Scientist: The target is a putative two-component response regulator receiver (CheY-like protein) from Bradyrhizobium.

Target sequence: MAGPMRANDRARILIVEDDPLIGFDLAVELEHAGFAVVGVAPSVAKALTLFEQHGCDLAILDVNLGRETSAPIASMLAAAHVPFIGVTGYLVDQCPPEFSAVPLLSKPFQTTRLVAELRRQLSTQS

Starting minibinder: RELTEKERDRIVEIAYERQKRRYEKQGEKNAEELAKGFAERVRFILETNKKWREAIIEEVYDKLQ

Co-folded model of the target and the binder:
């Protein structure tokens, strides 16, 4: 059955993380927790491509992607009305303003905390 | 294609060293232990998960050449 009666469909998650090994490790854990991972993007460019090709219900954005931030993806998701969660590997003193209104998780984070936050965000969408 | 044991060990070593350095920059007191755990999970993915094994090969191993 297709259409708006998709309450049992697994939420589709885009992961943006510059270290692909970290991203794939998380993707496996999220799939075990009942999500569908549409892709793991190590850069802004790849994230834009994956979003254009597949879309997503929610994204997880590492704030820093090495020599760039994920702020451009955050801006695009906000404009598309797609919720996202930020994660950061350092102290969260100054994040780009694109993350000021979203949940931020410090790395390393427990997957159970991330899953709880994903479910919370998805439930407030409806 | 299948990875040799040496190729898998290489990817696992990369996972360990990168993650250990990252934990150390974050000030983690248990950086070595945490990095070992991460590397073990990467090895498990390479051994058991065809979908993500292929993605790791493309994004990590092939780009090291």
């Amino acid at each position: 059955m297709a259409g708006p009666m998709r309450a049992n469909d697994r939420a589709r998650i885009l992961i943006v993380e510059d270290d692909p090994l970290i991203g794939f490790d998380l993707a496996v854990e999220l799939e075990h927790a009942g999500f569908a991972v549409v892709g793991v993007a190590p850069s802004v460019a790849k994230a834009l491509t994956l979003f254009e090709q597949h879309g997503c219900d929610l994204a997880i954005l590492d704030v820093n992607l090495g020599r760039e931030t994920s702020a451009p993806i955050a801006s695009m998701l906000a404009a598309a009305h797609v919720p996202f969660i930020g994660v950061t590997g350092y102290l969260v003193d100054q994040c780009p303003p694109e993350f000021s209104a979203v949940p931020l998780l410090s790395k390393p984070f427990q997957t159970t905390r991330l899953v709880a936050e994903l479910r919370r965000q998805l439930s407030t969408q409806s | 294609r299948e990875l040799t044991e040496k190729e898998r060990d290489r990817i696992v070593e990369i996972a360990y060293e990168r993650q250990k350095r990252r934990y150390e920059k974050q000030g983690e007191k248990n950086a070595e232990e945490l990095a070992k755990g991460f590397a073990e999970r990467v090895r498990f993915i390479l051994e058991t998960n065809k979908k993500w094994r292929e993605a790791i090969i493309e994004e990590v191993y092939d780009k090291l050449q």

Colleague: All structures and binding effects here are computed predictions, not laboratory measurements.

Scientist: Take Q19F, in the binder's first helix. Which binds more strongly, this variant or our reference, the starting design?

Colleague: The reference is predicted to. Binder Q19 rests against target I22, and with phenylalanine there is no reliable model of the complex. The rigid ring may fit poorly among its present neighbours.

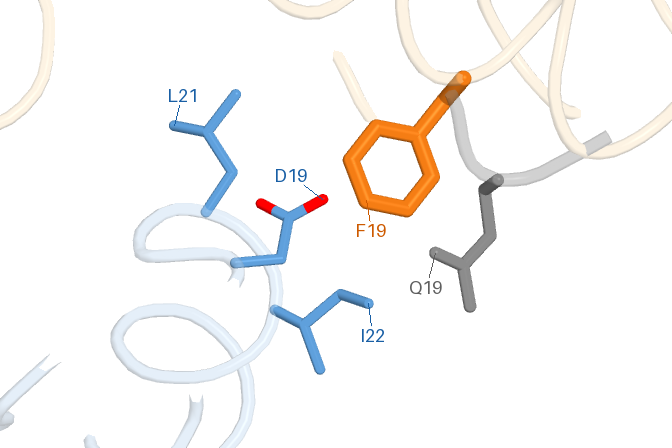
Q19F beside target D19, L21 and I22, with the old side chain gray, the new one orange and target residues blue. The close-ups each come from a single predicted structure, whose polar contacts are dashed; the text counts only contacts that most of the models share.

Scientist: Is the Y16F variant, in the same helix, worse at binding?

Colleague: No, it is predicted to be equivalent, and we keep Y16. Neither ring makes lasting contact with the target, so the hydroxyl probably matters little to the interface.

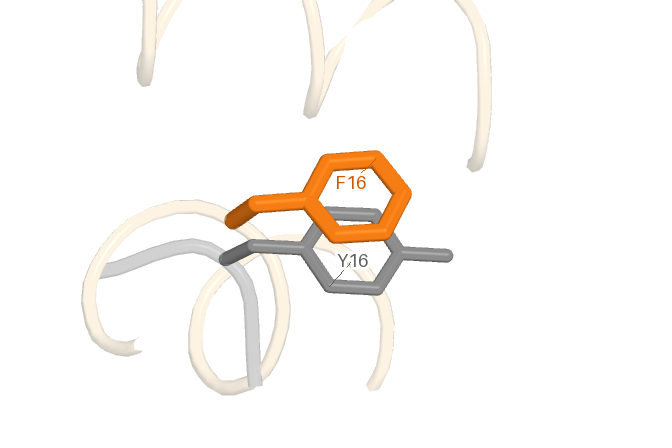
Y16F, with no target residue close enough to draw.

Scientist: Is binding impaired by K51Q, in the third helix?

Colleague: Yes, in the prediction. Binder K51 forms a salt bridge with target E31, whereas the glutamine variant cannot be placed with confidence. A neutral amide likely cannot stand in for that positive charge.

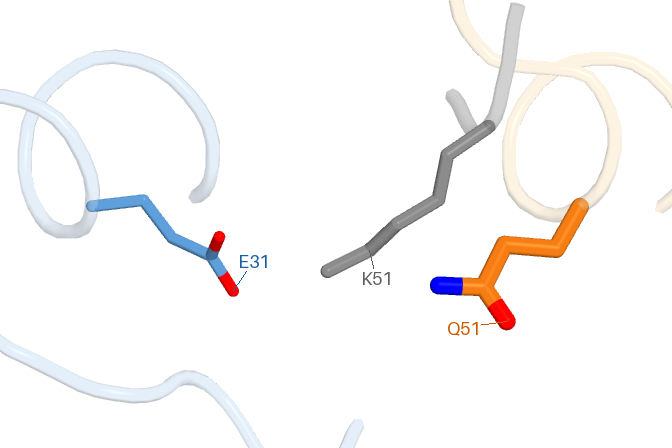
K51Q beside target E31.

Scientist: How does A15M, in the first helix, rank against the reference?

Colleague: The reference is predicted to bind far more strongly. Binder A15 only grazes target L21, and methionine leaves the binding arrangement uncertain. That suggests there is little room for a long side chain.

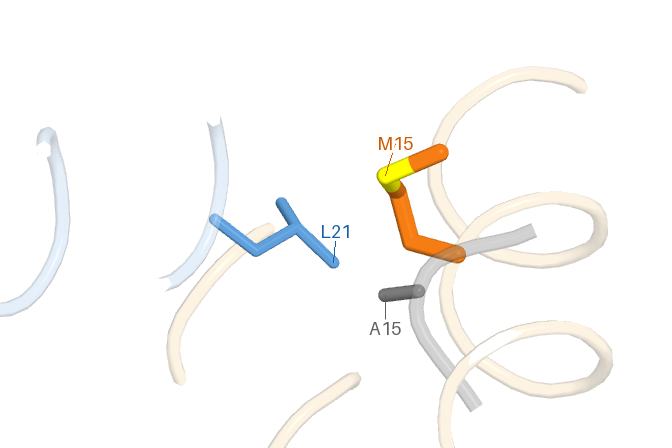
A15M beside target L21.

Scientist: Is N30E, in the loop after the first helix, worse at binding?

Colleague: No, it is predicted to be better, and it becomes the reference. Neither residue touches the target steadily, and binder Q19 loses its contact with target I22. The contacts don't explain this gain.

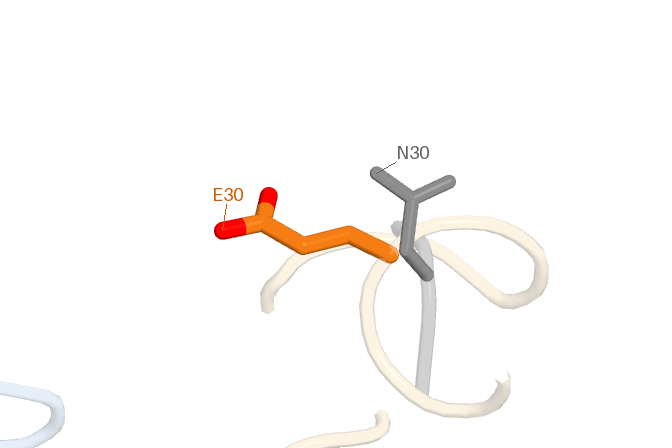
N30E, with no target residue near enough to show.

Scientist: Do Y23R in the first helix and V42A in the second together impair binding?

Colleague: Yes, predicted binding falls sharply. Binder Y23 lies against target K107 and P108, while binder V42 just brushes target L21. The variant has no dependable docked structure. Arginine might repel target K107, and alanine might leave a cavity, but the effects can't be separated.

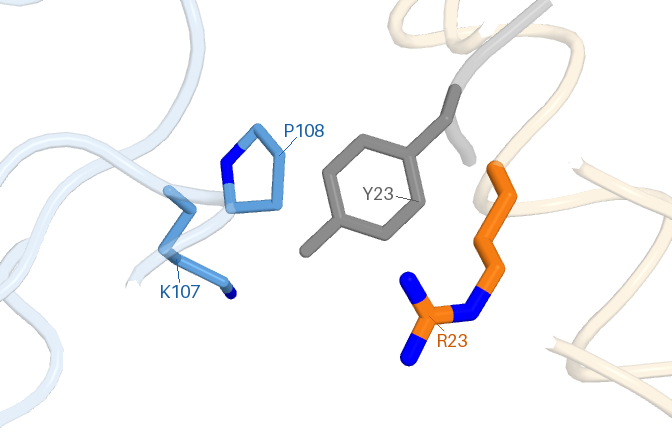
Y23R beside target K107 and P108.

Scientist: Which binds more strongly, the reference or W52Y in the third helix?

Colleague: The variant appears stronger in the model, so we carry it forward. Like tryptophan, tyrosine contacts target F24, A27, V28 and E31 and hydrogen bonds to E31, though it no longer reaches V37. The smaller ring may sit more comfortably while still offering a nonpolar face and a hydrogen bond donor.

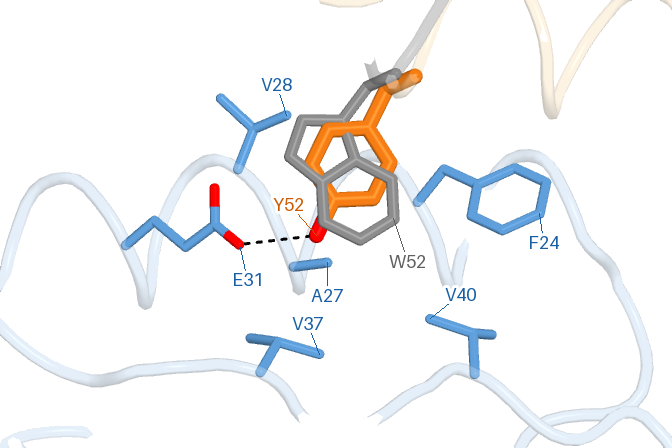
W52Y among target F24, A27, V28, E31, V37 and V40.

Scientist: Is I56E, one turn further along, worse at binding?

Colleague: Yes, it is predicted to be much worse. Binder I56 nestles against target L21 and F24, and glutamate yields no convincing complex. Burying a charge against those hydrophobic residues would strip away its water without supplying a partner, a likely cause.

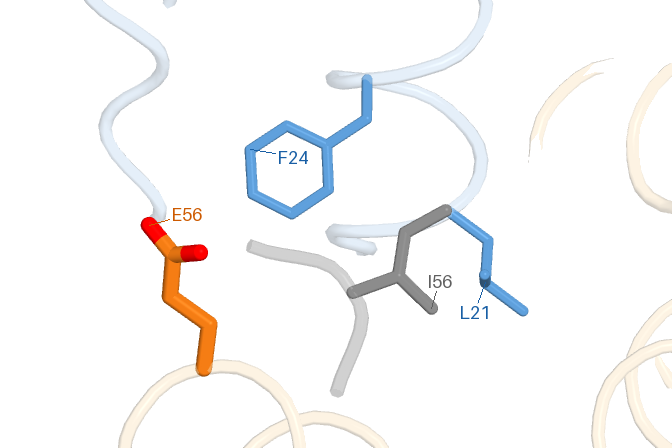
I56E laid onto the earlier design's pose, with target L21 and F24.

Scientist: Is binding impaired by K51M?

Colleague: Yes, modelled binding weakens. The salt bridge to target E31 disappears, methionine finds no stable contact, and binder E59 loses touch with target F24. Methionine has roughly lysine's reach, so the charge seems to be what counts.

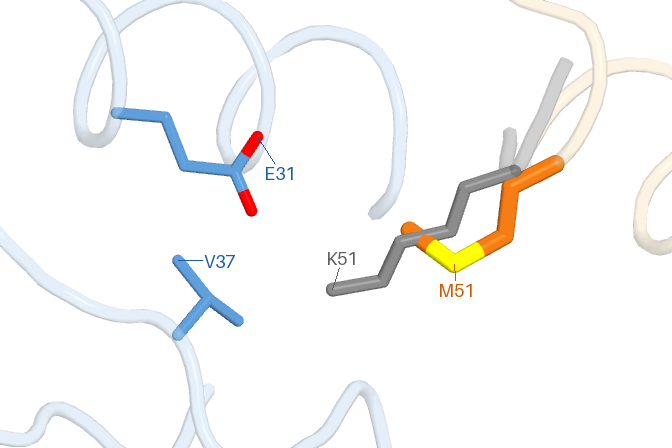
K51M beside target E31 and V37.

Scientist: Rank the loop swap E28I against the reference.

Colleague: The variant is predicted to be stronger and becomes the reference. Binder E28 has no steady partner, but isoleucine settles against target P108, plausibly suiting proline's nonpolar ring. Binder Q19 regains target I22, and binder Q26 hydrogen bonds to the backbone of target K107. Binder R22 moves off target I22 and away from the like charge of K107, while binder L34 leaves target P108.

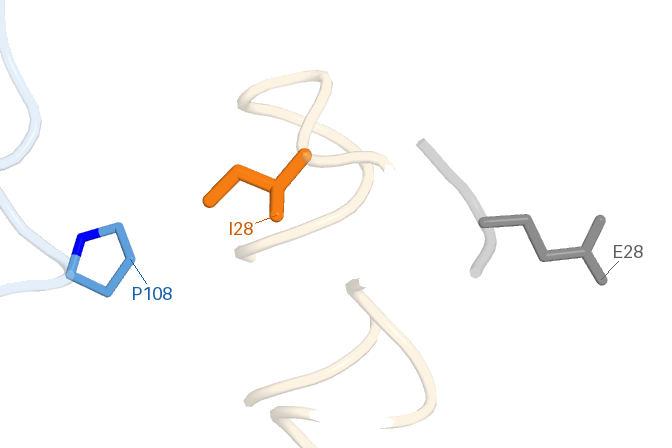
E28I beside target P108, with the old binder laid onto the new pose.

Scientist: Is the K51N variant worse at binding?

Colleague: Yes, it is computed to be worse. Short, neutral asparagine loses the salt bridge to target E31 and makes no lasting replacement. Binder E59 again parts from target F24.

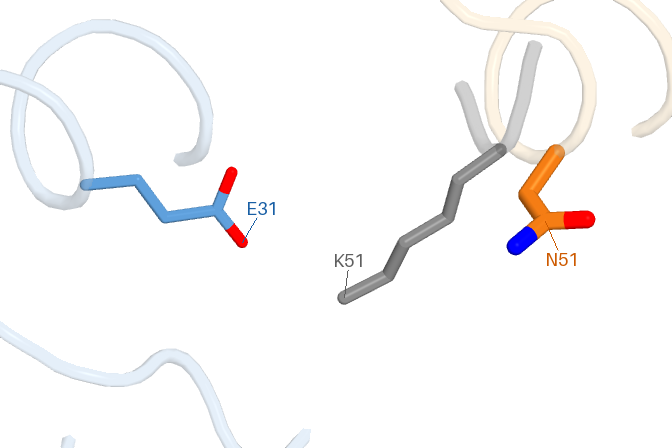
K51N beside target E31.

Scientist: Does A55L, in the third helix, impair binding?

Colleague: Not at all; predicted binding is enhanced, and the swap stays. Both alanine and leucine touch target F24. No new partner appears, but the larger hydrophobic side chain may cover that ring more fully.

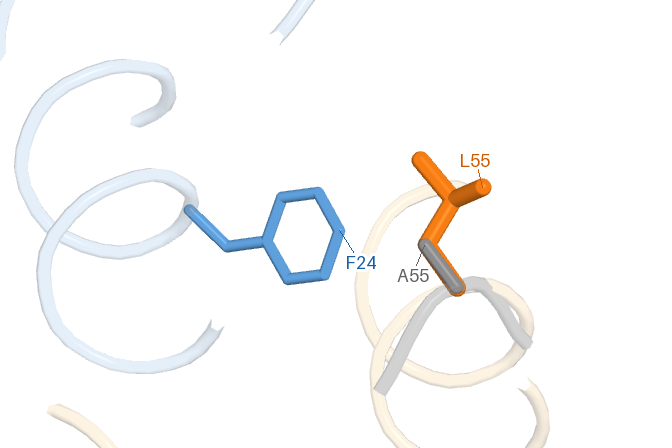
A55L beside target F24.

Scientist: Which is stronger, the reference or a variant with both A15M and R22K in the first helix?

Colleague: The reference, by a wide predicted margin. Binder A15 skims target L21, and binder R22 contacts target D19 and I22, forming a salt bridge with D19. The variant can't be reliably positioned. A15M already does badly alone and could account for this, so we learn little about R22K.

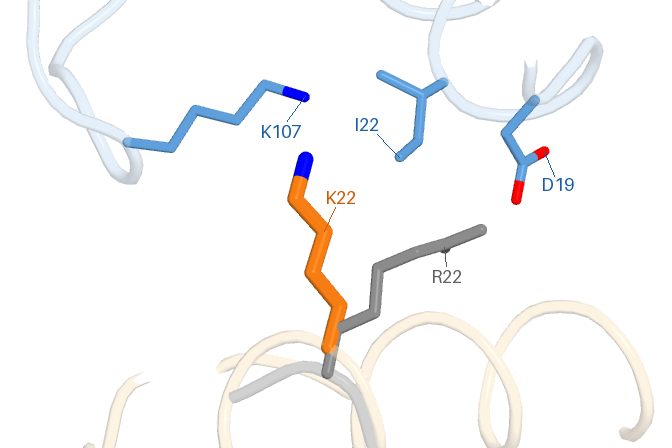
R22K laid onto the earlier design's pose, with target D19, I22 and K107.

Scientist: Is Y52V with E59S, both in the third helix, worse at binding?

Colleague: Yes, far worse in the prediction, with no trustworthy bound structure. Valine lacks the ring and hydroxyl that binder Y52 presents to target F24, A27, V28 and E31. Serine is shorter than binder E59, which leans on target P20 and F24. Either loss could be responsible.

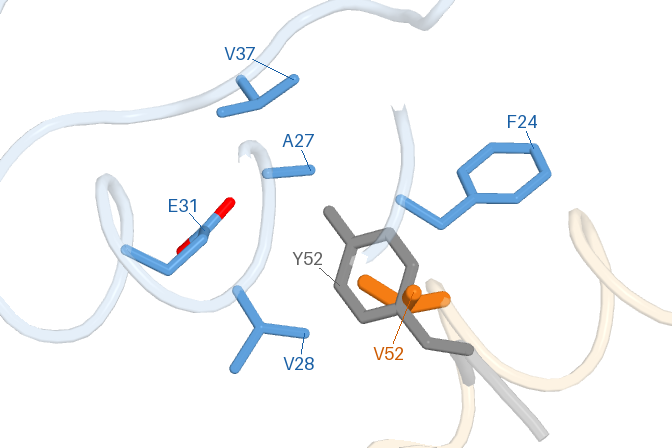
Y52V among target F24, A27, V28, E31 and V37.

Scientist: Is binding impaired by the reversal Y52W?

Colleague: Yes, the predicted loss is large. Tryptophan keeps tyrosine's contacts and adds target V37, but binder Q26 loses its hydrogen bond to the target K107 backbone, and binder I45 leaves target D25. The bulkier ring may shift the whole binder, at a cost to distant contacts.

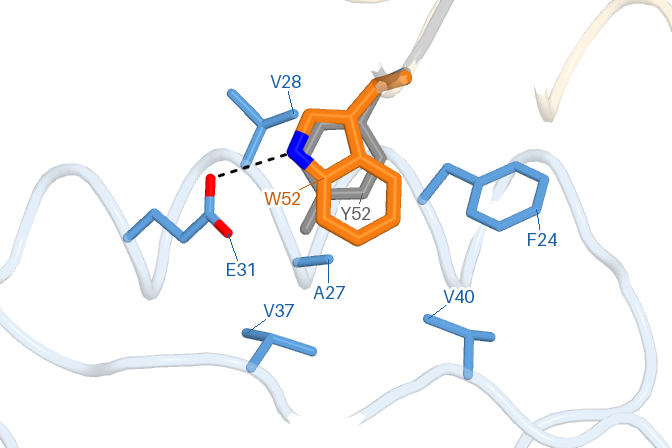
Y52W among target F24, A27, V28, E31, V37 and V40.

Scientist: How does V42F, in the second helix, rank against the reference?

Colleague: The reference is expected to bind much more strongly. Valine scarcely reaches target L21, whereas phenylalanine presses on L21 and D25, and binder A15 and R18 also close on target L21. However, binder Q19, Y23 and Q26 lose their respective contacts with target I22, P108 and the K107 backbone. The extra bulk may tilt the first helix.

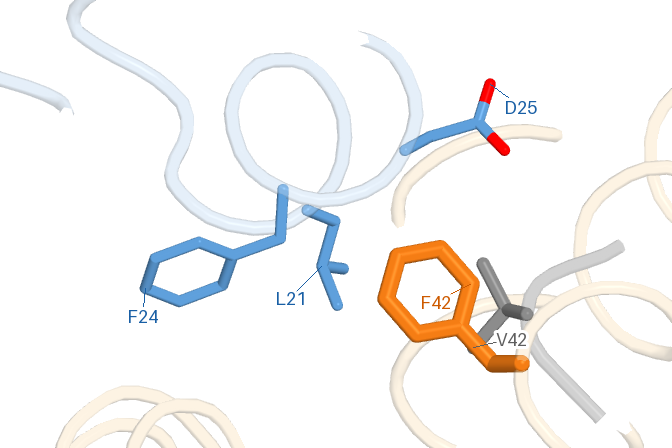
V42F beside target L21, F24 and D25.

Scientist: Is the variant combining Q19F and R22K worse at binding?

Colleague: No, it is predicted to be better, and both swaps join the reference. Binder F19 keeps the contact with target I22. Binder K22 trades target D19 and I22 for salt bridges with E17, D18 and D62, an acidic cluster that may offset the nearby positive charge of target K107.

Binder R18 gains target L21, binder Y23 shifts from target P108 to K107, and binder Q26 hydrogen bonds to that lysine's side chain instead of its backbone. Binder E59 loses target F24. Q19F alone does worse in the starting design, so context seems to matter, but neither swap can take sole credit.

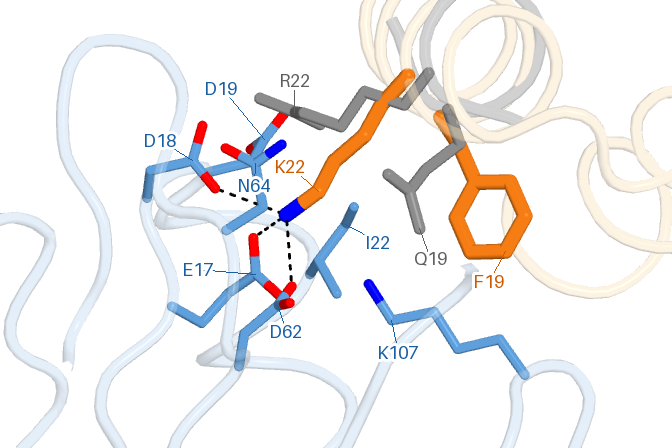
R22K and Q19F with target E17, D18, D19, I22, D62, N64 and K107, the old binder laid onto the new pose.

Scientist: Does reversing the loop swap with I28E impair binding?

Colleague: Yes, according to the model. Binder I28 now lies along target K107, while glutamate holds no steady contact despite its opposite charge. Binder K22 gains target I22, but binder Q26 loses its hydrogen bond to target K107. Nonpolar packing seems to suit this loop position better.

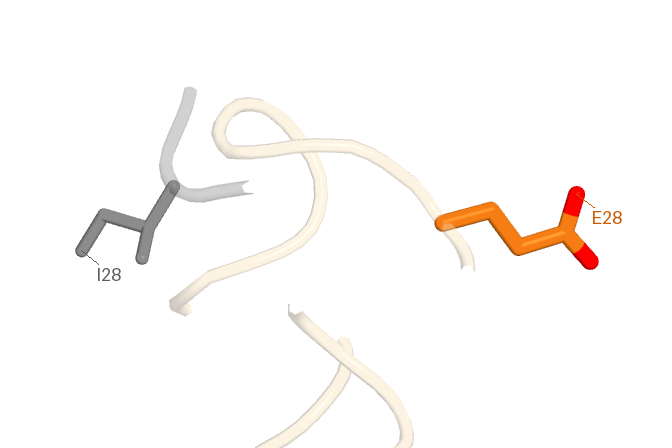
I28E with the old binder laid onto the new pose and no target residue close enough to draw.

Scientist: Is L34V in the second helix, together with Y52L, worse at binding?

Colleague: Yes, it is predicted to be far worse, and its placement is uncertain. Binder L34 touches target P108, which valine may not reach. Leucine at binder position 52 has no ring to lay against target F24, A27 and V28, and no hydroxyl for E31. Either swap or both could matter.

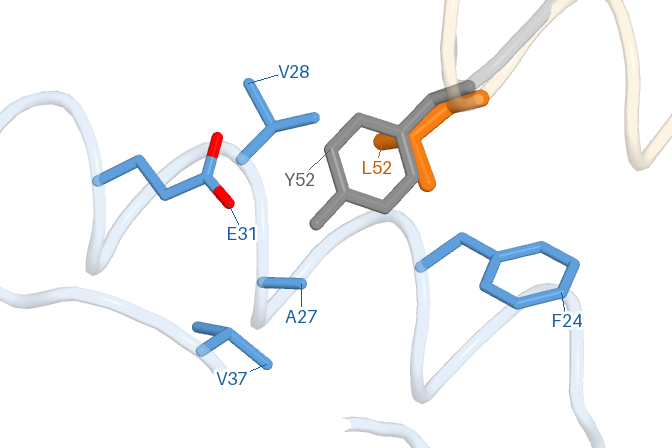
Y52L laid onto the earlier design's pose, with target F24, A27, V28, E31 and V37.

Scientist: Which design is best overall?

Colleague: The one carrying Q19F, R22K, E28I, N30E, W52Y and A55L. It is predicted to bind far better than the start, with a confidently modelled interface.

Final sequence: RELTEKERDRIVEIAYERFKRKYEKQGIKEAEELAKGFAERVRFILETNKKYRELIIEEVYDKLQ

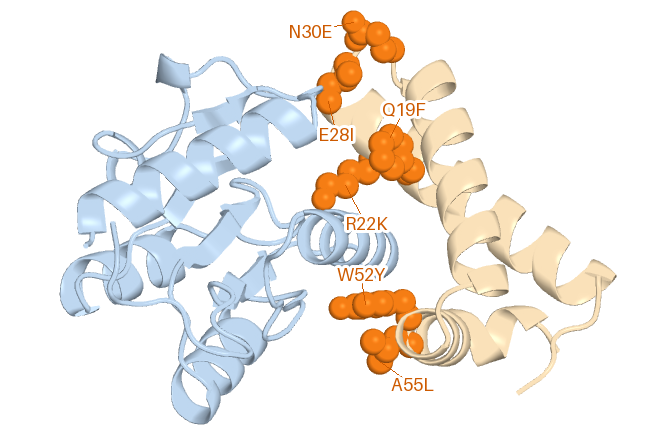
The final complex, with the target pale blue, the binder pale orange and side chains that differ from the start as orange spheres.

Scientist: What does this target want from a binder?

Colleague: The predictions favor nonpolar cover over target L21, I22, F24 and V28, supplied by binder F19, F38, I45, Y52, L55 and I56. Tyrosine does best of the residues tried at binder position 52, pairing an aromatic face with a hydrogen bond to target E31, and leucine beats alanine at 55.

Around that patch, they favor positive side chains facing acids: binder K51 with target E31, binder R41 with target D25, binder R18 with target D19, and binder K22, introduced alongside F19, with target E17, D18 and D62. Only binder K51 has single swaps supporting its role. Target K107 and P108 offer another foothold, met by binder Y23, Q26, I28 and L34, with isoleucine preferred to glutamate at 28. Binder E30 is favored for no evident reason.

The predictions argue against burying an acid at binder position 56, removing the charge at 51, or adding bulk at 15, 42 or 52, even when the larger residue gains local contacts.